The binder covers a patch of a bacterial HicB family protein where strands carrying hydrophobic side chains meet loops and a partly acidic helical surface.

Target sequence: MNNTIMYKGYIGSVEFSEEDCIFFGKVLGIRSLISYEGENAKELLDDFHGAVDDYLDTCKAQGKEPEVAFKGSFNIRLSPELHKKIFVYATSNKISINKYIEETLNNSPAAKISI

Starting nanobody (VHH), numbered sequentially along its chain: QVQLVETGGGLVQPGGSLRLSCTASGFSPWANVMNWVRQAPGKGLEWLSGIDLLFGNTYYADSVKGRFTISRDNAKNTLYLQMNSLQPDDTAVYFCAKAHFARADGTVPVEGMNYWGQGTQVTVSS

The predicted pose of the binder on its target:
């Protein structure tokens, strides 16, 4: 069971506030805050869809490009030992570190998750 | 239907302070960032400050940062704007407005505001 919802390529969290007795969340993986709430699942989904649509409509009205959460580029930190091993391996095989990491991750269990 | 009612406006001398209130009734399923916006005579709308009702983030325009403070009282469903060190160019109609999002640079575009109050007049004059 996922604690996430998806609409038009955006993934959002689903949380429950005991204090306010509501479900709520925000769009993940972007720097802007897009938030939504609902007293039940149907209302939460409707508000999530409305929030994403409002964000996209406002971007269009302002001539701004919407943020995209998953562009395939991000910063990672590795142990110095692993960093060296990956560098030596990629160099020896004449591939970029990026290509090696992507291929390795594609062969991992994470690549088989359906979303 | 969402209704937003601003109060607390009035006449104040330069250097003075005012606290504006915005009471919300009804619920908008698409508007979770509460904002203060002003319109000076003959000018366009200027976003001043915002607060996210769900996650508690606060946002300020550079023009008011350090002088204005946004806050809320969840129990009373009320938004506040504490305005200090007021000057004549702060004279404006002040609006409470709701939006669904806040941008990454810490601003809330006026174009994204879906619900507006009727405004309260603030006049800063000797």
């Amino acid at each position: 069971m996922n604690n996430t919802i998806m609409y038009k390529g955006y993934i959002g969290s689903v949380e429950f506030s005991e204090e306010d007795c509501i479900f709520f969340g925000k769009v993940l993986g972007i720097r802007s805050l897009i938030s939504y709430e609902g007293e039940n699942a149907k209302e939460l989904l409707d508000d999530f869809h409305g929030a994403v649509d409002d964000y996209l409509d406002t971007c269009k009205a302002q001539g701004k490009e919407p943020e995209v959460a998953f562009k395939g580029s991000f910063n990672i930190r590795l142990s110095p030992e692993l960093h060296k091993k990956i560098f030596v391996y990629a160099t020896s095989n004449k591939i970029s570190i990026n290509k090696y990491i992507e291929e390795t991750l594609n062969n991992s269990p994470a690549a088989k998750i359906s979303i | 239907q969402v209704q937003l009612v601003e109060t607390g406006g009035g006449l104040v001398q330069p250097g003075g302070s005012l606290r504006l209130s915005c009471t919300a009734s009804g619920f908008s399923p698409w508007a979770n960032v509460m904002n203060w916006v002003r319109q000076a005579p003959g000018k366009g709308l200027e976003w001043l400050s915002g607060i996210d009702l769900l996650f508690g983030n606060t946002y300020y325009a550079d023009s008011v940062k350090g002088r204005f403070t946004i806050s809320r009282d969840n129990a009373k469903n009320t938004l506040y704007l504490q305005m200090n060190s007021l000057q004549p160019d702060d004279t404006a109609v002040y609006f409470c407005a709701k939006a669904h999002f806040a941008r990454a640079d810490g601003t809330v575009p006026v174009e994204g505001m879906n619900y507006w109050g009727q405004g309260t007049q603030v006049t800063v004059s000797s």

All structures and outcomes here are computed, and none has been measured. In the starting model, the backbones of binder CDR3 residues His100 and Ala102 hydrogen-bond to those of target Ser35 and Leu33, while CDR2 rests against target Phe24, Lys26 and Leu33. Each variant is made from the running best, initially this design, and compared with it.

What does W30L+F101I do?

Prediction: The pair is predicted to impair binding. Binder Trp30 in CDR1 has no stable contact, whereas Phe101 lies against target Ile34, Tyr55 and Thr58. Losing the Phe101 ring may be the cost, but the variant cannot be placed reliably and the substitutions are not separated.

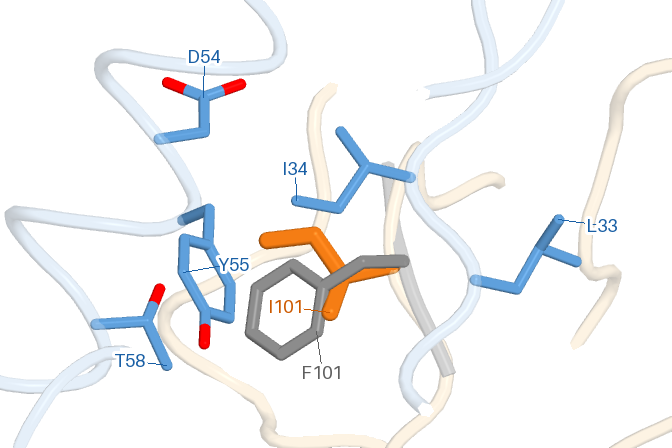
F101I near target Ile34, Tyr55 and Thr58, with the old side chain gray, the new one orange and target residues blue. In every panel, a dashed line is a polar contact in that particular model; the discussion ignores those that don't recur across predictions.

How does F27H+P109L fare?

Prediction: This variant is expected to impair binding. Binder Phe27 in CDR1 only grazes target Glu37, while CDR3's Pro109 rests on target Thr58 and Gln62. No dependable model shows what their replacements touch.

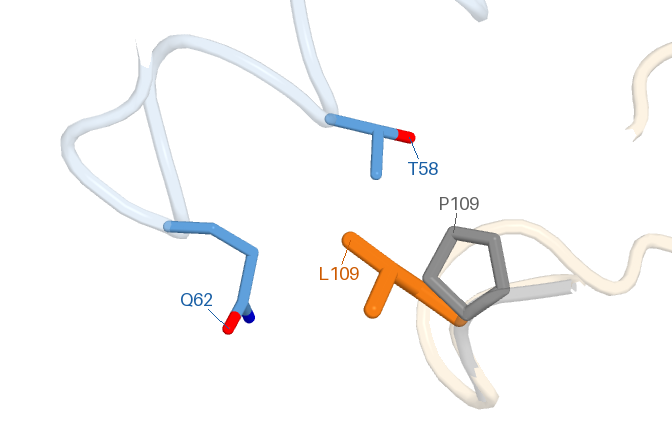
P109L beside target Thr58 and Gln62.

What follows from F101S?

Prediction: Impaired binding is predicted. The new pose is uncertain, but a small, polar serine probably cannot cover target Ile34, Tyr55 and Thr58 as phenylalanine does.

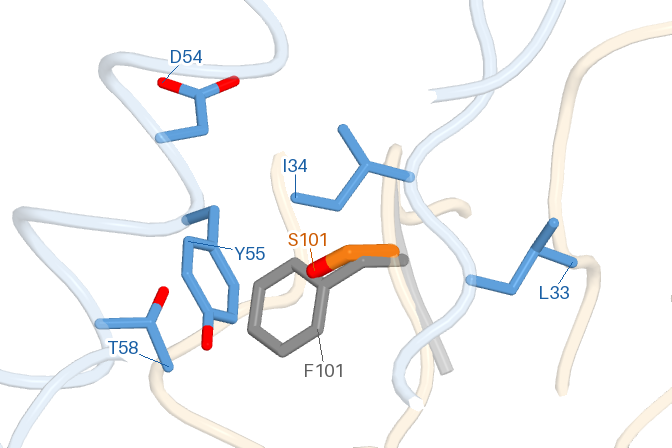
F101S with target Ile34, Tyr55 and Thr58.

What about P109L alone?

Prediction: It is predicted to impair binding. Proline restricts the backbone and may hold CDR3 against target Thr58 and Gln62, though leucine gives no reliable complex to confirm this.

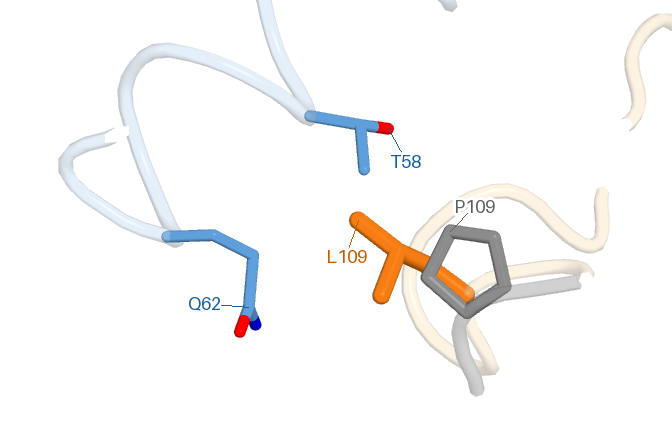
P109L near target Thr58 and Gln62.

How does A104H+E111Y compare?

Prediction: These CDR3 substitutions are computed to impair binding. Binder Ala104 touches target Arg31 and hydrogen-bonds through its backbone to target Ser32; binder Glu111 skims target Thr58 and Gln62. Either ring might fit poorly, but the variant's placement is unresolved.

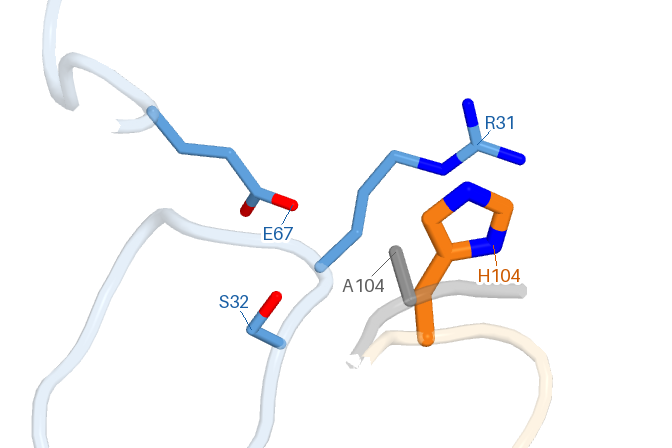
A104H among target Arg31, Ser32 and Glu67.

What is the effect of L54Y+G112N?

Prediction: The combination is predicted to impair binding greatly. Binder Leu54 in CDR2 leans on target Phe24, and CDR3's Gly112 just reaches target Thr58. Without a trustworthy pose, crowding by tyrosine and loss of glycine's flexibility both remain possible.

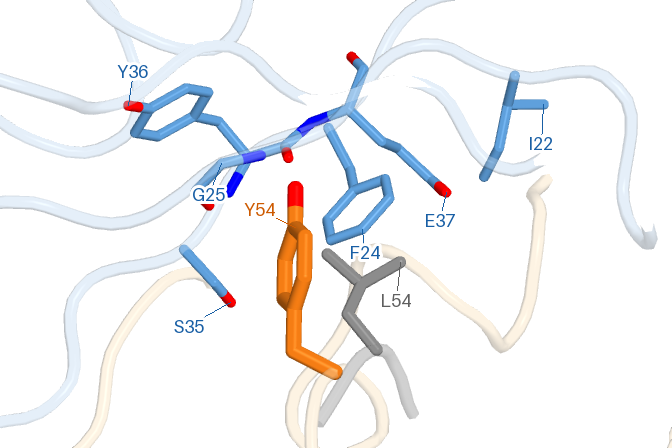
L54Y near target Phe24 and Ser35, with the variant laid onto the earlier design's pose.

What happens with W30I+R103Q?

Prediction: Together they are predicted to improve binding, and both enter the running best. Unlike tryptophan, binder Ile30 settles against target Asp20, Ile22 and Phe24. In CDR3, Gln103 keeps arginine's hydrogen bond to target Gln62 without placing a positive charge near target Lys64. Better packing, less repulsion or both could be responsible. Elsewhere, binder Ala31 gains a backbone hydrogen bond to target Glu37, binder Lys76 a salt bridge to target Asp20, and binder Phe101 contact with target Asp54.

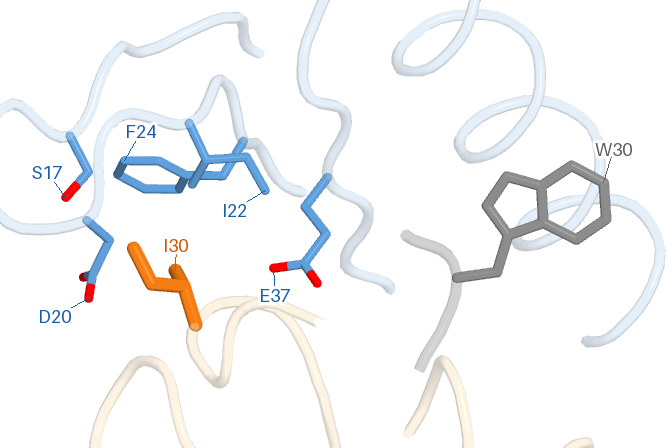
W30I near target Asp20, Ile22 and Phe24, with the old binder laid onto the new pose.

What does H100F do?

Prediction: It is expected to impair binding severely. Binder His100 hydrogen-bonds to target Asp47 and Asp54. Phenylalanine keeps the backbone bond to target Ser35 and touches target Ala51 and Asp54, but its ring cannot hydrogen-bond to the acids, a likely reason for the drop. The binder also loses its Lys76 salt bridge, its Gln103 hydrogen bond and Phe101's contact with target Asp54.

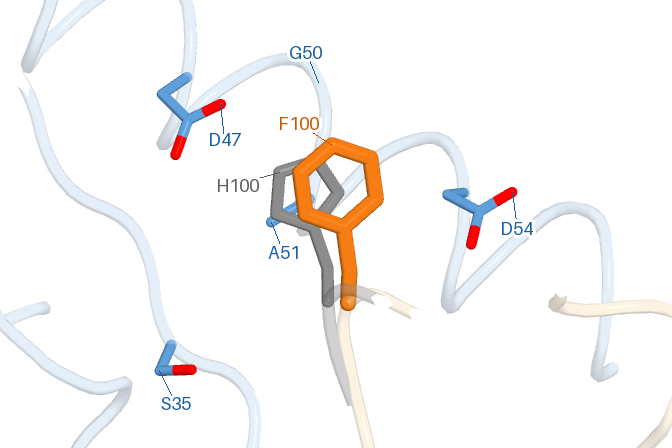
H100F with target Ser35, Asp47, Ala51 and Asp54.

How does H100Y+F101M fare?

Prediction: The pair is predicted to impair binding. Binder Tyr100 retains the bonds to target Ser35 and Asp47 and lies along the helix, but lacks the hydrogen bond to target Asp54. Binder Met101 still meets target Tyr55 and Thr58 while leaving Ile34 and Asp54. The binder's Lys76 salt bridge also disappears. Either substitution could be at fault.

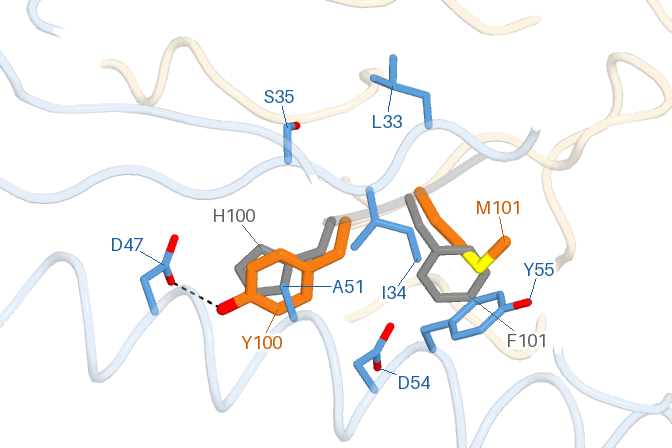
H100Y+F101M near target Ile34, Asp47, Asp54 and Tyr55.

What follows from F27Y+A104L?

Prediction: Binding is predicted to be impaired. Binder Tyr27 meets target Glu37 more fully than phenylalanine, and binder Leu104 preserves alanine's contacts with target Arg31 and Ser32. Binder Asn114 gains a hydrogen bond to target Asp54, while binder Ala31 stops packing against target Ser35. These mixed changes do not clearly explain the result.

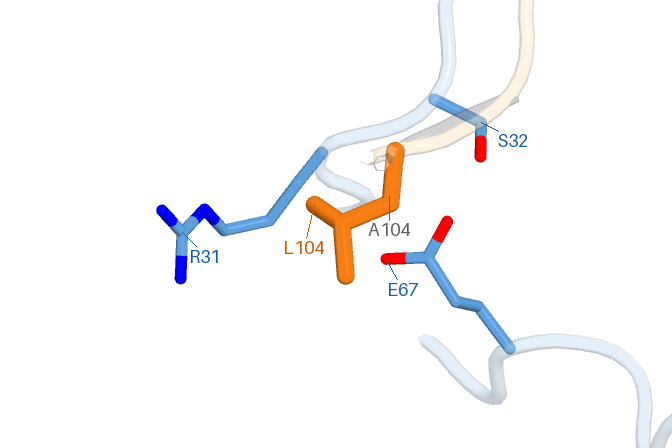
A104L among target Arg31, Ser32 and Glu67.

How does S28Y+A102Y compare?

Prediction: This variant is computed to impair binding sharply. Binder Ser28 in CDR1 touches target Ile22, and binder Ala102 pairs its backbone with target Leu33. Tyrosine may be too large at either site, although no credible pose shows this.

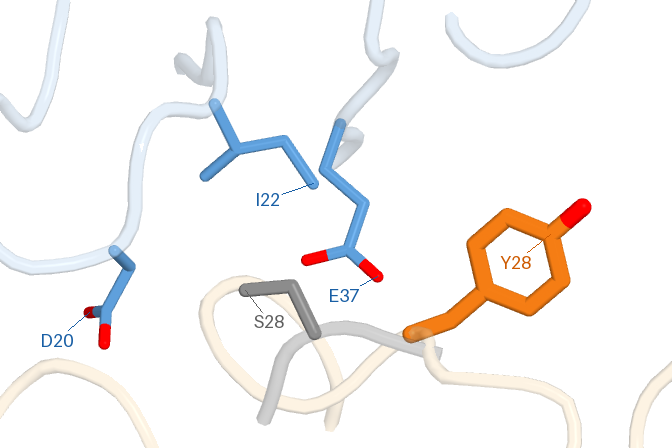
S28Y beside target Asp20, Ile22 and Glu37.

What is the effect of I30Y?

Prediction: Improved binding is predicted, so Tyr30 replaces Ile30 in the running best. It keeps contact with target Asp20 and Phe24 and reaches Ser17 in place of Ile22. A ring with a polar tip plausibly suits this partly polar patch. Binder Asn114 also gains a hydrogen bond to target Asp54, while binder Ala31 loses its packing against target Ser35.

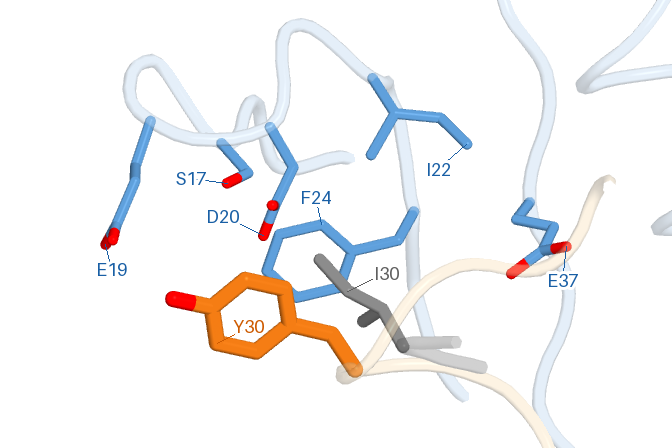
I30Y with target Ser17, Asp20, Ile22 and Phe24.

What happens with L54F?

Prediction: It is predicted to impair binding greatly. Both side chains touch target Phe24, but binder Phe55 leaves target Leu33 and binder Asn114 loses its bond to target Asp54. CDR1 gains hydrogen bonds to target Ser17, Asp20 and Glu37. The larger ring may shift the binder, though the contacts hardly explain so large a drop.

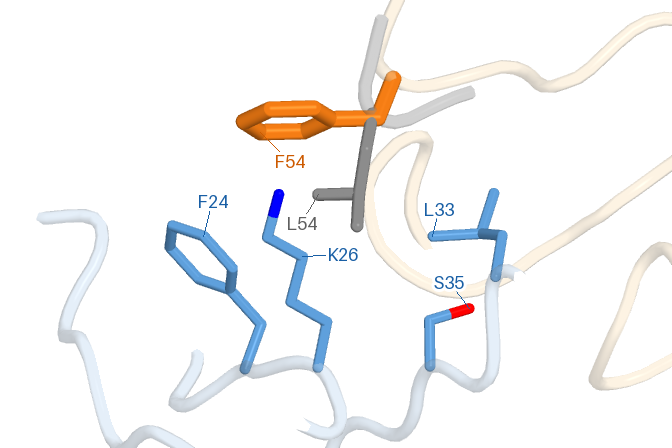
L54F near target Phe24, Lys26, Leu33 and Ser35.

What about E111Y alone?

Prediction: Severely impaired binding is expected. Binder Glu111 only brushes target Thr58 and Ala61, and the variant has no reliable placement, so contacts leave this unexplained.

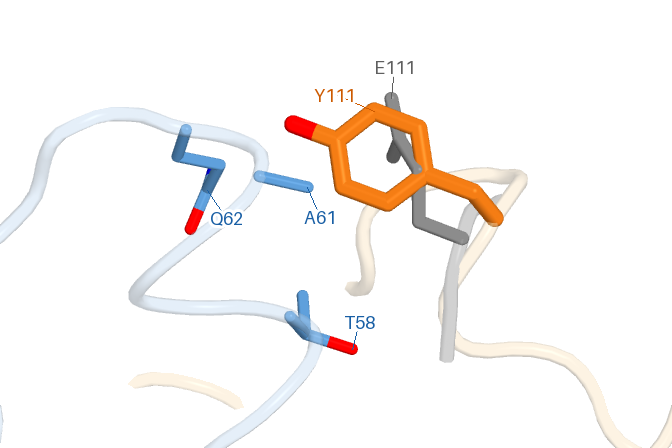
E111Y beside target Thr58, Ala61 and Gln62.

What does F101H do?

Prediction: This substitution is predicted to impair binding sharply. Binder Phe101 spans target Ile34, Asp54, Tyr55 and Thr58. Histidine's position is uncertain, but its smaller, more polar ring probably matches that surface poorly.

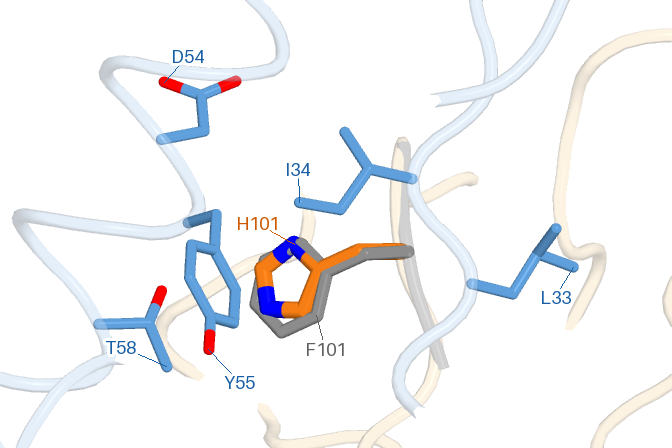
F101H with target Ile34, Asp54, Tyr55 and Thr58.

How does N32G fare?

Prediction: It is predicted to improve binding and joins the running best. Binder Asn32 in CDR1 makes only glancing contact with target Ser35 and Glu37, whereas glycine forms a backbone hydrogen bond to Ser35. Binder Ala31 loses its own backbone bond to that serine, but now packs against it, as does binder Leu54. Removing the side chain may let the loop sit closer to the strand.

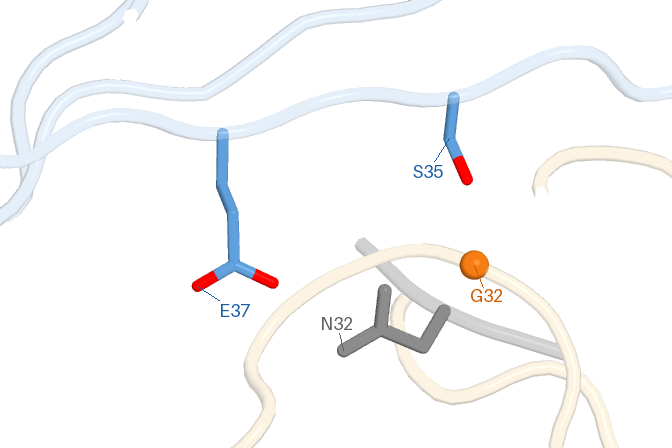
N32G beside target Ser35 and Glu37.

The best design overall carries W30Y+N32G+R103Q. It has a confidently modelled interface and is predicted to bind far better than the start.

Final sequence: QVQLVETGGGLVQPGGSLRLSCTASGFSPYAGVMNWVRQAPGKGLEWLSGIDLLFGNTYYADSVKGRFTISRDNAKNTLYLQMNSLQPDDTAVYFCAKAHFAQADGTVPVEGMNYWGQGTQVTVSS

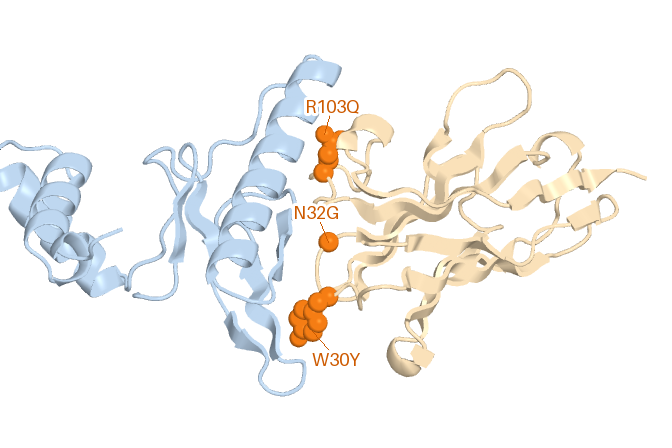
The final complex, with the target pale blue, the binder pale orange and side chains that differ from the start as orange spheres.

Against this target, the predictions favor a CDR3 whose backbone pairs with target Leu33 and Ser35. They prefer a hydrogen-bonding histidine at binder position 100 facing target Asp47 and Asp54, a hydrophobic phenylalanine at 101 against target Ile34 and Tyr55, and proline at 109. Neutral glutamine at 103 appears suitable near target Lys64, though it is never tested alone.

On the strand side, they favor tyrosine at binder position 30, glycine at 32 and leucine rather than an aromatic ring at 54. They disfavor phenylalanine at 100, smaller polar residues at 101, leucine at 109 and tyrosine at 111. Added bulk at binder positions 28, 102 and 104 also looks risky, although that evidence comes only from paired substitutions.